# An antibody Fv against a putative pterin-4-alpha-carbinolamine dehydratase

A glutamate near the target's C terminus lies against two heavy-chain loops of the starting antibody, taking a backbone hydrogen bond from one and touching side chains from both. It belongs to a mostly helical site, rich in charged residues, on a bacterial putative pterin-4-alpha-carbinolamine dehydratase.

Target sequence: MELISFHNIQNFLIELPGWKFENKCLVKEFKFNDYMAGITFVNRLAEQAEGENHHPDLEIGWCRVLVSCTSHDLGGVTDKDVMLAKIAEELF

Starting Fv: VH: QVQLQESGPGLVKPSQTLSLTCSFSGFSFSTDKGAVGWIRQPSGKGLEWLAHILRIDIEYYNPSLKSRLTISKDTSKNQVSLKITSVTAADTAVYFCARITMKLRYAASWGQGTLVTVSS VL: DIQMTQSTSSLSASVGDRVTITCRASQSYGGEANWYQQKPGKAVKLLIYWNSKLESGVPSRFSGSGSGTDYTLTISSLQQEDFATYFCQQLYYYMLTFGQGTKLEIK

Predicted complex (target, then binder):
Amino acid sequence: MELISFHNIQNFLIELPGWKFENKCLVKEFKFNDYMAGITFVNRLAEQAEGENHHPDLEIGWCRVLVSCTSHDLGGVTDKDVMLAKIAEELF
Amino acid sequence: QVQLQESGPGLVKPSQTLSLTCSFSGFSFSTDKGAVGWIRQPSGKGLEWLAHILRIDIEYYNPSLKSRLTISKDTSKNQVSLKITSVTAADTAVYFCARITMKLRYAASWGQGTLVTVSS
Amino acid sequence: DIQMTQSTSSLSASVGDRVTITCRASQSYGGEANWYQQKPGKAVKLLIYWNSKLESGVPSRFSGSGSGTDYTLTISSLQQEDFATYFCQQLYYYMLTFGQGTKLEIK
């Protein structure tokens, strides 16, 4: 609903290993043992995003998926973005 | 080995709140991903999922029952609790807790269940 | 929301028979169903996950398959201990949805 301050984002990042706050986004690159494991992860995350009506940006490379979470309408990170990051960790 | 055990009141009067506790071992929310949730079965009927709570404090509820359900966890005690308010005879069932994972999309381990009867 | 339908509520068969239990999803979500066995007085037991994978400790006479929205559990040679109720299940988004169950009765 509201933008999260930089200070509070840093507190969330303590509990989100490997995530960074860059360019108003929460970002993490996930690495996989094979290509299809990455595709499965994307499909599972997309299902959650569709259900939450809140979607990350996804870049799919060779056995790597970059997840970027931001609320485009507000121009920054909200509680929904932190929730998506936590969901991505549960799915990985 | 994952083990789960339900604890409940046995008998509850209509309009009261039903409280259930699941105690588990073989995994911990402090170290392990996933959820613990509740599924019930009225006598002679099928299985109905009620709610689950994730390590990451996300609570999910069956939409048809959401207004009456509260799920919570106590990570230090390895416990998950469920409250159901304003109970009626329709809430008479065996209540199971289970370990659920969203990644794997199934309920891997179940408790034995505890019967709760709603009766005057 | 997903609905899982097991159109057969009860099925009778003899020891040694091949038995097939069916389940249909209202929508296709990756084509995955899981199967559980429930015996009176015992914990519900996962048998098959992701359509066809056997859970550890499950006898090899159990198998599963699925395509689109149609899923099956097969017992290749029915044993006395297989008397139970069998449920199919999917998880979509966060919701677990179970079929109504099929009670297998051994003659």
């Amino acid at each position: 609903m509201e933008l999260i301050s930089f200070h509070n984002i840093q507190n969330f990042l303590i509990e989100l290993p490997g995530w960074k706050f860059e360019n108003k986004c929460l970002v993490k690159e996930f690495k996989f043992n094979d290509y299809m494991a990455g595709i499965t992860f994307v499909n599972r995350l997309a299902e959650q995003a569709e259900g939450e009506n809140h979607h990350p940006d996804l870049e799919i490379g060779w056995c790597r998926v970059l997840v970027s979470c931001t609320s485009h309408d507000l121009g920054g990170v909200t509680d929904k973005d932190v929730m998506l990051a936590k969901i991505a960790e549960e799915l990985f | 080995q994952v083990q789960l055990q339900e604890s409940g009141p046995g008998l509850v009067k209509p309009s009261q709140t039903l409280s259930l506790t699941c105690s588990f071992s073989g995994f911990s929310f402090s170290t392990d991903k996933g959820a613990v949730g509740w599924i019930r079965q009225p006598s002679g009927k099928g299985l109905e999922w009620l709610a689950h709570i994730l390590r990451i404090d996300i609570e999910y509820y069956n939409p048809s029952l959401k207004s009456r359900l509260t799920i919570s966890k106590d990570t230090s005690k390895n416990q998950v609790s469920l409250k159901i308010t304003s109970v009626t005879a329709a809430d008479t069932a065996v209540y199971f807790c289970a370990r659920i994972t969203m990644k794997l999309r199934y309920a891997a381990s179940w408790g034995q269940g505890t019967l709760v009867t709603v009766s005057s | 929301d997903i609905q899982m339908t097991q159109s057969t509520s009860s099925l009778s068969a003899s020891v040694g028979d091949r038995v097939t239990i069916t389940c249909r999803a209202s929508q296709s979500y990756g084509g995955e169903a899981n199967w559980y066995q429930q015996k009176p007085g015992k914990a519900v037991k996962l048998l098959i996950y992701w359509n066809s994978k056997l859970e550890s400790g499950v006898p090899s006479r159990f198998s599963g398959s699925g395509s689109g929205t149609d899923y099956t559990l097969t017992i290749s040679s029915l044993q006395q201990e297989d008397f139970a109720t069998y449920f199919c299940q999917q998880l979509y988004y966060y919701m677990l949805t179970f079929g109504q169950g099929t009670k297998l009765e051994i003659k």

All structures here are modelled, and every effect on binding is predicted from them rather than measured. Binder residues are marked HC (heavy chain) or LC (light chain) and numbered sequentially along each chain. Residues without a chain label belong to the target.

That glutamate is Glu90. In the starting design, CDR-H1 and CDR-H2 cover the stretch from Met83 to Phe92, the light chain meets the helix running from Arg44 to Glu52, and CDR-H3 touches both.

## HC Ile56 to Glu

Changing HC Ile56 to Glu gives a mutant that greatly underperforms the starting design in silico. The isoleucine, in CDR-H2, rests against Lys86 and Glu90. The mutant cannot be placed reliably, so repulsion between the new carboxylate and Glu90 is only a plausible explanation.

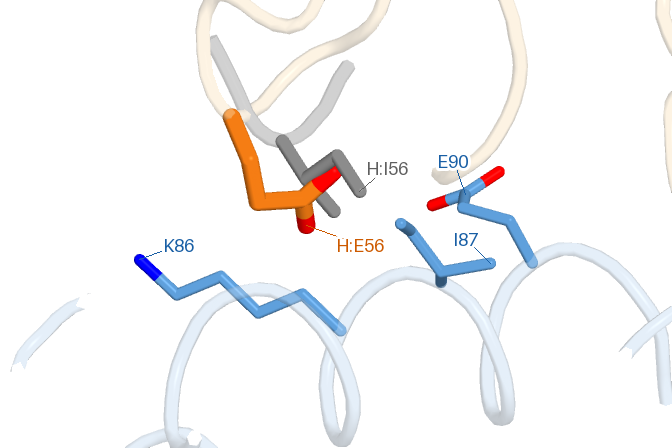
HC Ile56 to Glu, with the old side chain in gray, the new one in orange, and target Lys86, Ile87 and Glu90 in blue. Here and below, any dashes link polar atoms that lie close in one sampled model; some don't hold up in repeat predictions, and the text doesn't count them.

## HC Ile56 to Leu

HC Ile56 to Leu outperforms the starting design in silico and becomes the running best. Leucine gives up the Glu90 contact but stays against Lys86 and adds a backbone hydrogen bond to it. HC Ile58 now reaches Lys86, HC Tyr60 meets Met83 and HC Met102 meets Glu90, while HC Lys33 leaves Glu90. Moving the side-chain branch away from the backbone may let the loop settle more closely.

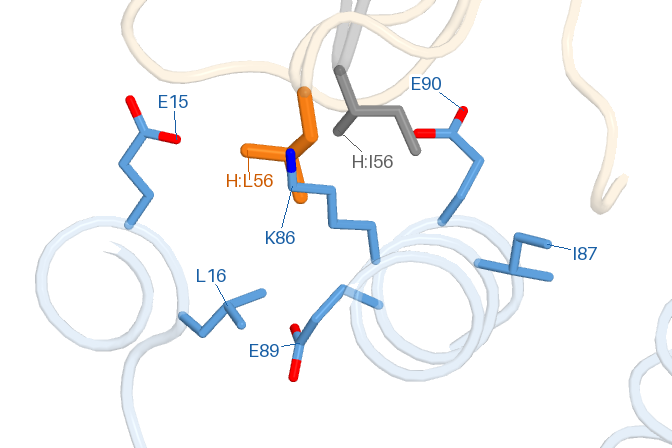
HC Ile56 to Leu, with target residues including Lys86, Ile87 and Glu90.

## HC Gly34 to His

With HC Gly34 to His, the design underperforms the running best in silico. The CDR-H1 glycine hydrogen-bonds to Glu90 through its backbone. Histidine makes no lasting contact, and HC Lys33 loses its bond to the Phe92 backbone, suggesting that the added bulk disturbs the loop.

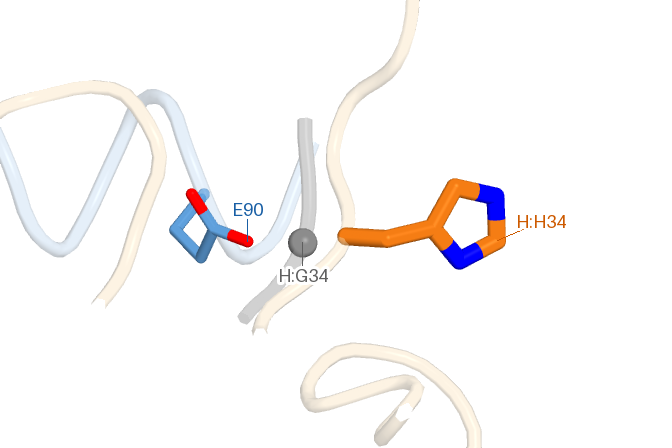
HC Gly34 to His beside target Glu90.

## LC Glu32 to Tyr

The LC Glu32 to Tyr mutant underperforms in silico. This CDR-L1 glutamate forms a salt bridge with Arg44, whereas the neutral tyrosine finds no stable partner. Losing the charge pair is the likely cost.

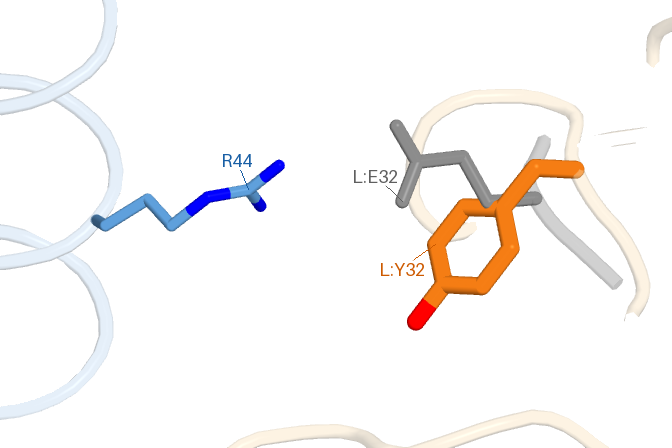
LC Glu32 to Tyr beside target Arg44.

## LC Tyr93 to Arg

In silico, LC Tyr93 to Arg underperforms the running best. The CDR-L3 tyrosine lies across Gln48, Gly51 and Glu52, hydrogen-bonding to the last two and, through its own backbone, to Glu47 and Gln48. Arginine touches Glu47, Glu50 and Gly51, but keeps only the Gln48 bond and forms no salt bridge. HC Ile58 also loses Met83, and HC Met102 loses Glu90. A flat ring probably suits the surface exposed at Gly51 better than a flexible chain does.

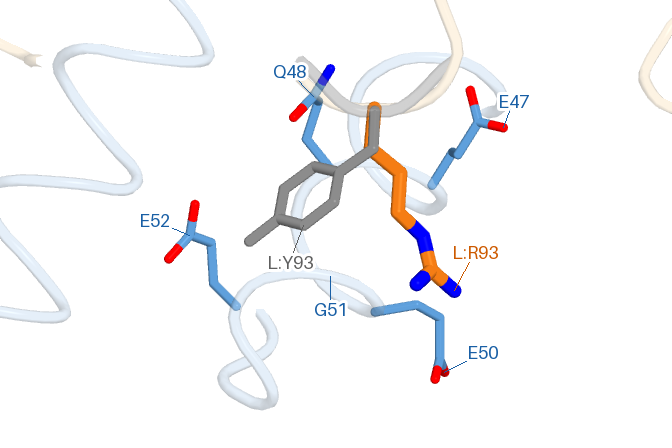
LC Tyr93 to Arg with target Glu47, Gln48, Glu50, Gly51 and Glu52.

## HC Tyr60 to Ser

HC Tyr60 to Ser underperforms in silico. The CDR-H2 tyrosine leans on Met83, while serine holds no target contact, and HC Ile58 comes away from Met83 as well. Serine seems too short to cover this nonpolar patch.

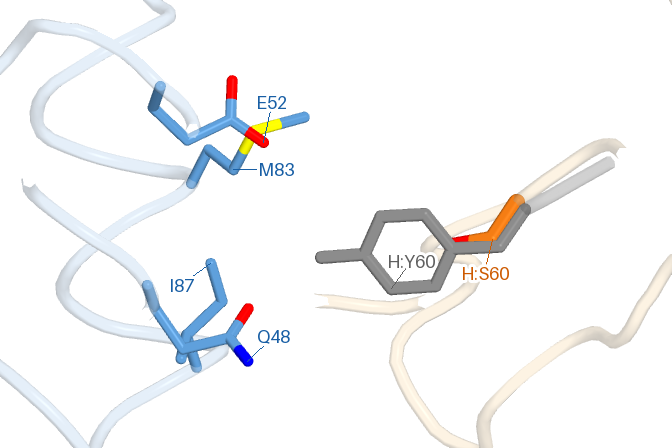
HC Tyr60 to Ser with target Gln48, Glu52, Met83 and Ile87.

## LC Tyr94 to Phe

The mutant carrying LC Tyr94 to Phe outperforms the running best in silico, and the change is kept. The CDR-L3 tyrosine has no consistent contact, but phenylalanine nestles against Gln48, Ile87 and Leu91 and makes a backbone hydrogen bond to Gln48. Removing the hydroxyl plausibly lets the ring enter this largely nonpolar patch without burying a polar group.

Other contacts shift too. HC Tyr60 gains hydrogen bonds to Gln48 and Glu52, both it and HC Ile58 leave Met83, and HC Arg105 loses its salt bridge with Glu47.

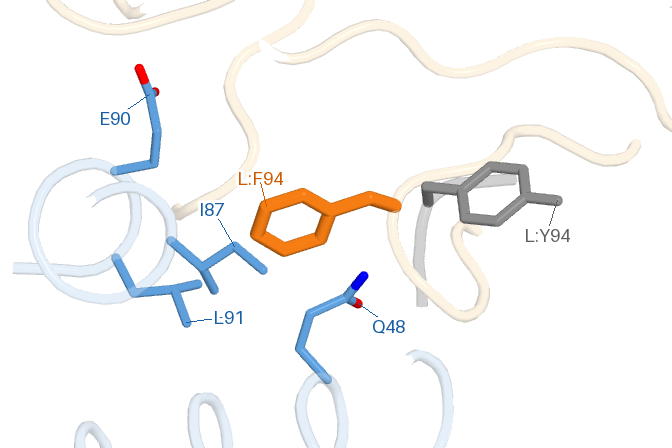
LC Tyr94 to Phe with target Gln48, Ile87, Glu90 and Leu91.

## LC Tyr92 to Arg

LC Tyr92 to Arg outperforms the running best in silico and is carried forward. Although this CDR-L3 tyrosine touches Glu47 in the starting design, it has no persistent contact by this stage. Arginine lies against Glu47 and forms a salt bridge with it, probably supplying the countercharge that HC Arg105 no longer provides.

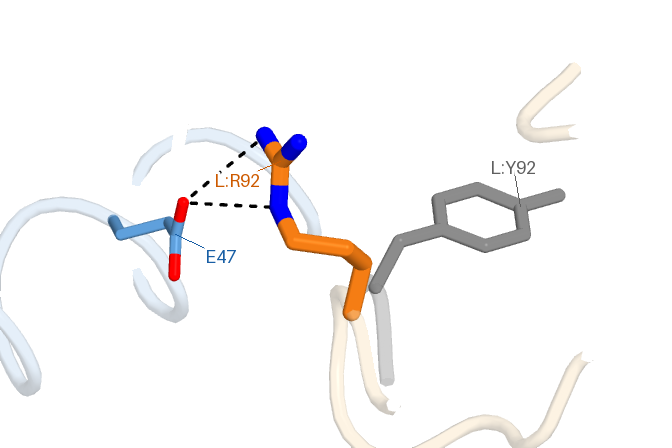
LC Tyr92 to Arg beside target Glu47.

## LC Tyr29 to Arg

Changing LC Tyr29 to Arg leaves the design about level in silico, so the running best stands. The CDR-L1 tyrosine rests on Glu47, which arginine only grazes. Attraction to the nearby acid may offset the lost ring contact.

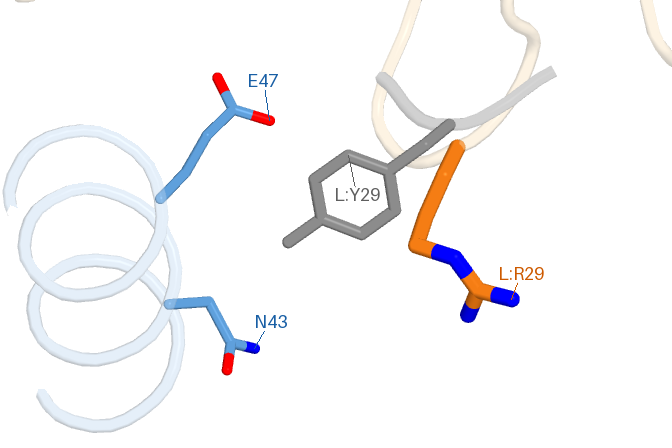
LC Tyr29 to Arg with target Asn43 and Glu47.

## HC Arg105 to Trp

HC Arg105 to Trp underperforms by a wide margin in silico. The CDR-H3 arginine sits against Arg44 despite their like charges. Tryptophan keeps that contact and removes the repulsion, and HC Lys103 gains a backbone hydrogen bond to Arg44. These contacts do not explain the loss.

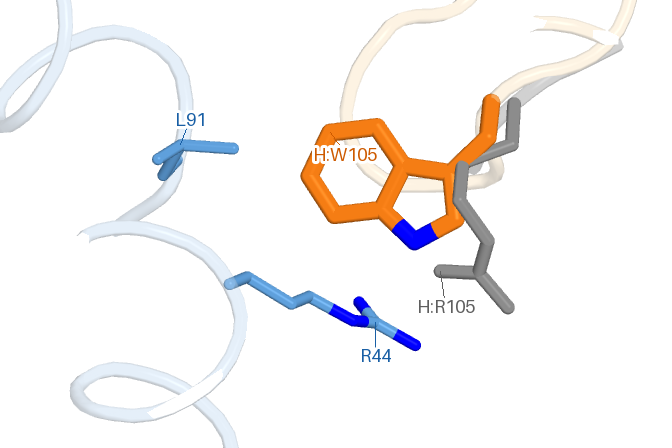
HC Arg105 to Trp with target Arg44 and Leu91.

## LC Tyr93 to Leu

The LC Tyr93 to Leu mutant underperforms in silico. In the running best, the tyrosine now touches Glu47 and Gly51 and bonds to Gln48 through its backbone. Leucine retains all three contacts, so they leave the result unexplained, though its branched shape may fit the helix less closely than a ring.

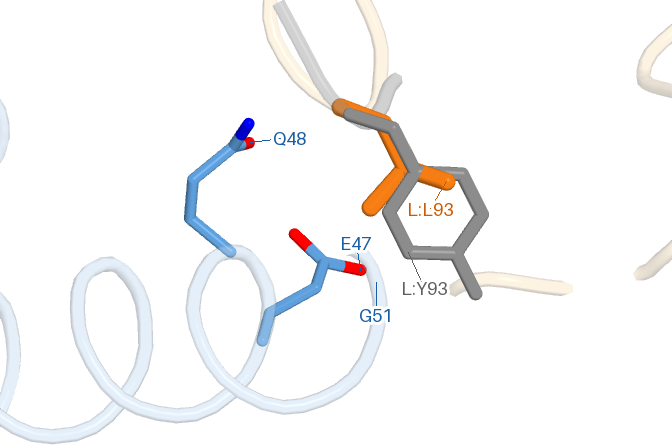
LC Tyr93 to Leu with target Glu47, Gln48 and Gly51.

## HC Leu54 to Tyr

In silico, HC Leu54 to Tyr heavily underperforms the running best. Either residue at this CDR-H2 position touches Glu90. In the mutant, HC Met102 gains a contact with Leu91 while LC Phe94 loses one with Glu90. The larger ring may crowd its neighbours, but such modest shifts do not clearly account for so large a drop.

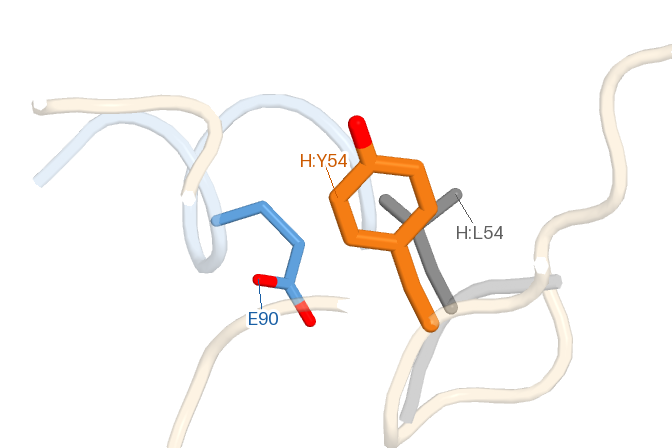
HC Leu54 to Tyr beside target Glu90.

## HC Met102 to Asn

With HC Met102 to Asn, the design greatly underperforms in silico. The CDR-H3 methionine lies against Glu90, whereas asparagine has no regular partner. HC Leu104 picks up Glu90, but HC Lys33 no longer rests against Glu89, HC Lys103 leaves Phe92 and LC Phe94 leaves Glu90. The long nonpolar side chain appears to help seat several loops in a way that a short amide cannot.

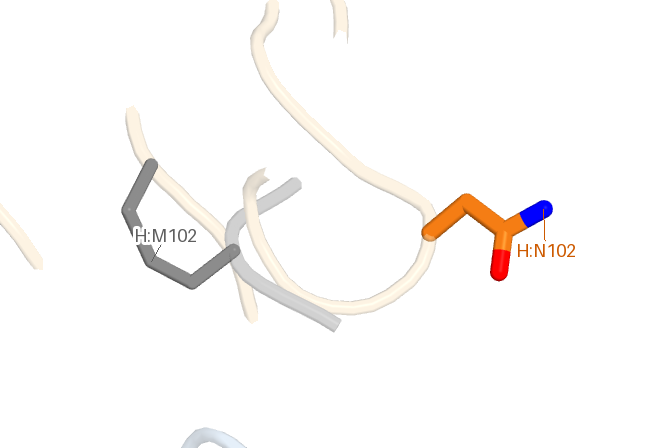
HC Met102 to Asn, with the old binder superimposed on the new pose.

## LC Tyr29 to Ile

LC Tyr29 to Ile underperforms the running best in silico. The tyrosine's contact with Glu47 disappears, and HC Met102 loses Glu90. HC Lys103 gains a backbone hydrogen bond to Arg44 and HC Arg105 regains its Glu47 salt bridge, apparently without making up the difference. Unlike arginine, isoleucine has no charge that might compensate for the missing ring.

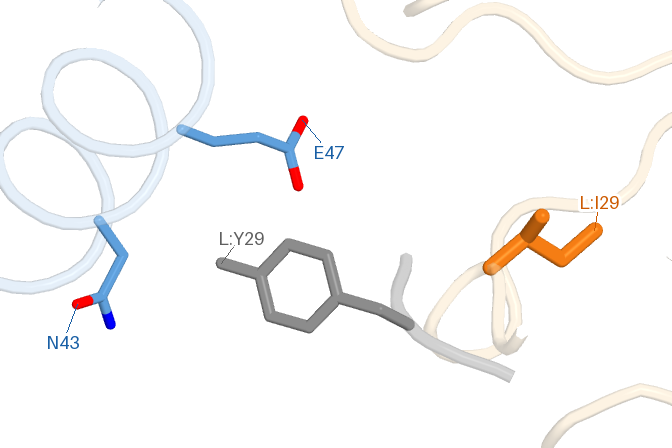
LC Tyr29 to Ile with target Asn43 and Glu47.

## LC Tyr93 to Ala

The LC Tyr93 to Ala mutant underperforms severely in silico. The backbone bond to Gln48 survives, but the Glu47 and Gly51 contacts vanish, as does the bond from HC Lys33 to the Phe92 backbone. This suggests that much of the position's value lies in side-chain coverage of the helix.

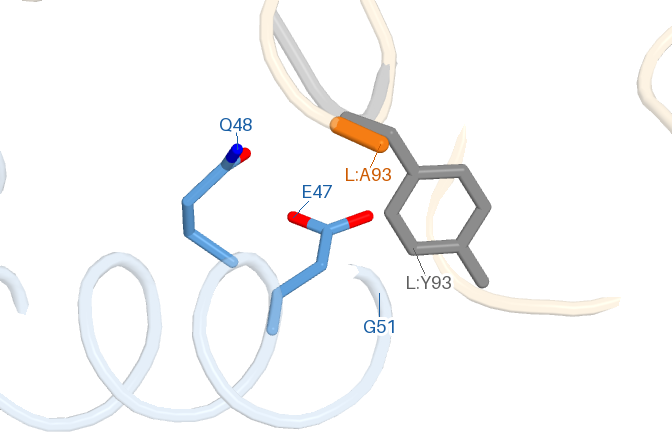
LC Tyr93 to Ala with target Glu47, Gln48 and Gly51.

## LC Tyr29 to Lys

LC Tyr29 to Lys roughly matches the running best in silico and is not adopted. Lysine does not maintain the tyrosine's contact with Glu47. As with arginine, longer-range attraction to the acidic surface may balance that loss.

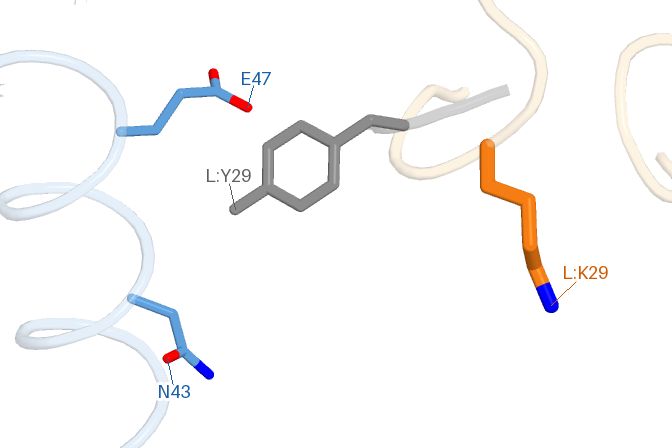
LC Tyr29 to Lys with target Asn43 and Glu47.

## LC Tyr93 to Asn

Changing LC Tyr93 to Asn makes the design underperform in silico. Asparagine preserves only the backbone bond to Gln48 and is probably too short to cover Glu47 and Gly51. Its own contacts match alanine's, so they do not explain why it costs less.

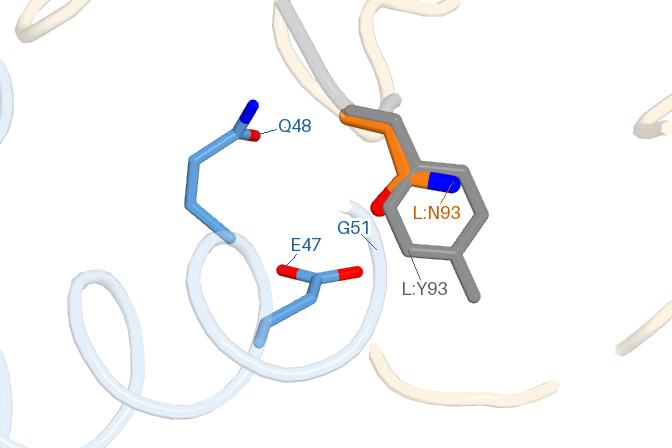
LC Tyr93 to Asn with target Glu47, Gln48 and Gly51.

## LC Tyr93 to Gln

In silico, LC Tyr93 to Gln underperforms the running best. Glutamine keeps the Gln48 backbone bond and reaches Gly51, but misses Glu47. A narrow amide seems unable to replace the broad face of the ring.

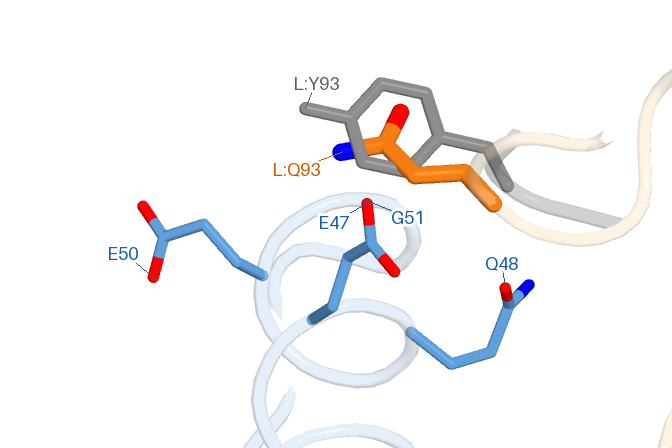
LC Tyr93 to Gln with target Glu47, Gln48, Glu50 and Gly51.

## The resulting design and what the target wants

The overall best design combines HC Ile56 to Leu, LC Tyr94 to Phe and LC Tyr92 to Arg. It far outperforms the starting design in silico, and its interface is predicted with confidence.

Final Fv: VH: QVQLQESGPGLVKPSQTLSLTCSFSGFSFSTDKGAVGWIRQPSGKGLEWLAHILRLDIEYYNPSLKSRLTISKDTSKNQVSLKITSVTAADTAVYFCARITMKLRYAASWGQGTLVTVSS VL: DIQMTQSTSSLSASVGDRVTITCRASQSYGGEANWYQQKPGKAVKLLIYWNSKLESGVPSRFSGSGSGTDYTLTISSLQQEDFATYFCQQLRYFMLTFGQGTKLEIK

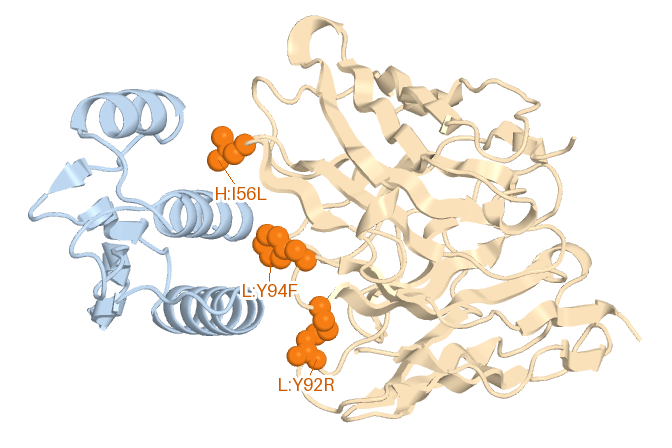
The whole final complex, with the target in pale blue, the binder in pale orange and the side chains that differ from the start as orange spheres.

Around Lys86 and Glu90, the predictions favor aliphatic side chains and backbone hydrogen bonds: leucine at HC 54 and HC 56, methionine at HC 102 and glycine at HC 34. Against Ile87 and Leu91, they prefer phenylalanine to tyrosine at LC 94.

Along the other helix, they favor tyrosine at LC 93 to cover Glu47 and Gly51, and tyrosine at HC 60, which in the final model bonds to Gln48 and Glu52. Charge is predicted to help where it has a defined partner, with LC Glu32 facing Arg44 in the earlier models and LC Arg92 facing Glu47. LC 29 tolerates arginine or lysine in place of tyrosine, but fares worse with isoleucine.

The predictions argue most strongly against glutamate at HC 56, tyrosine at HC 54, asparagine at HC 102, alanine at LC 93 and tryptophan at HC 105, where arginine is preferred despite its closeness to Arg44.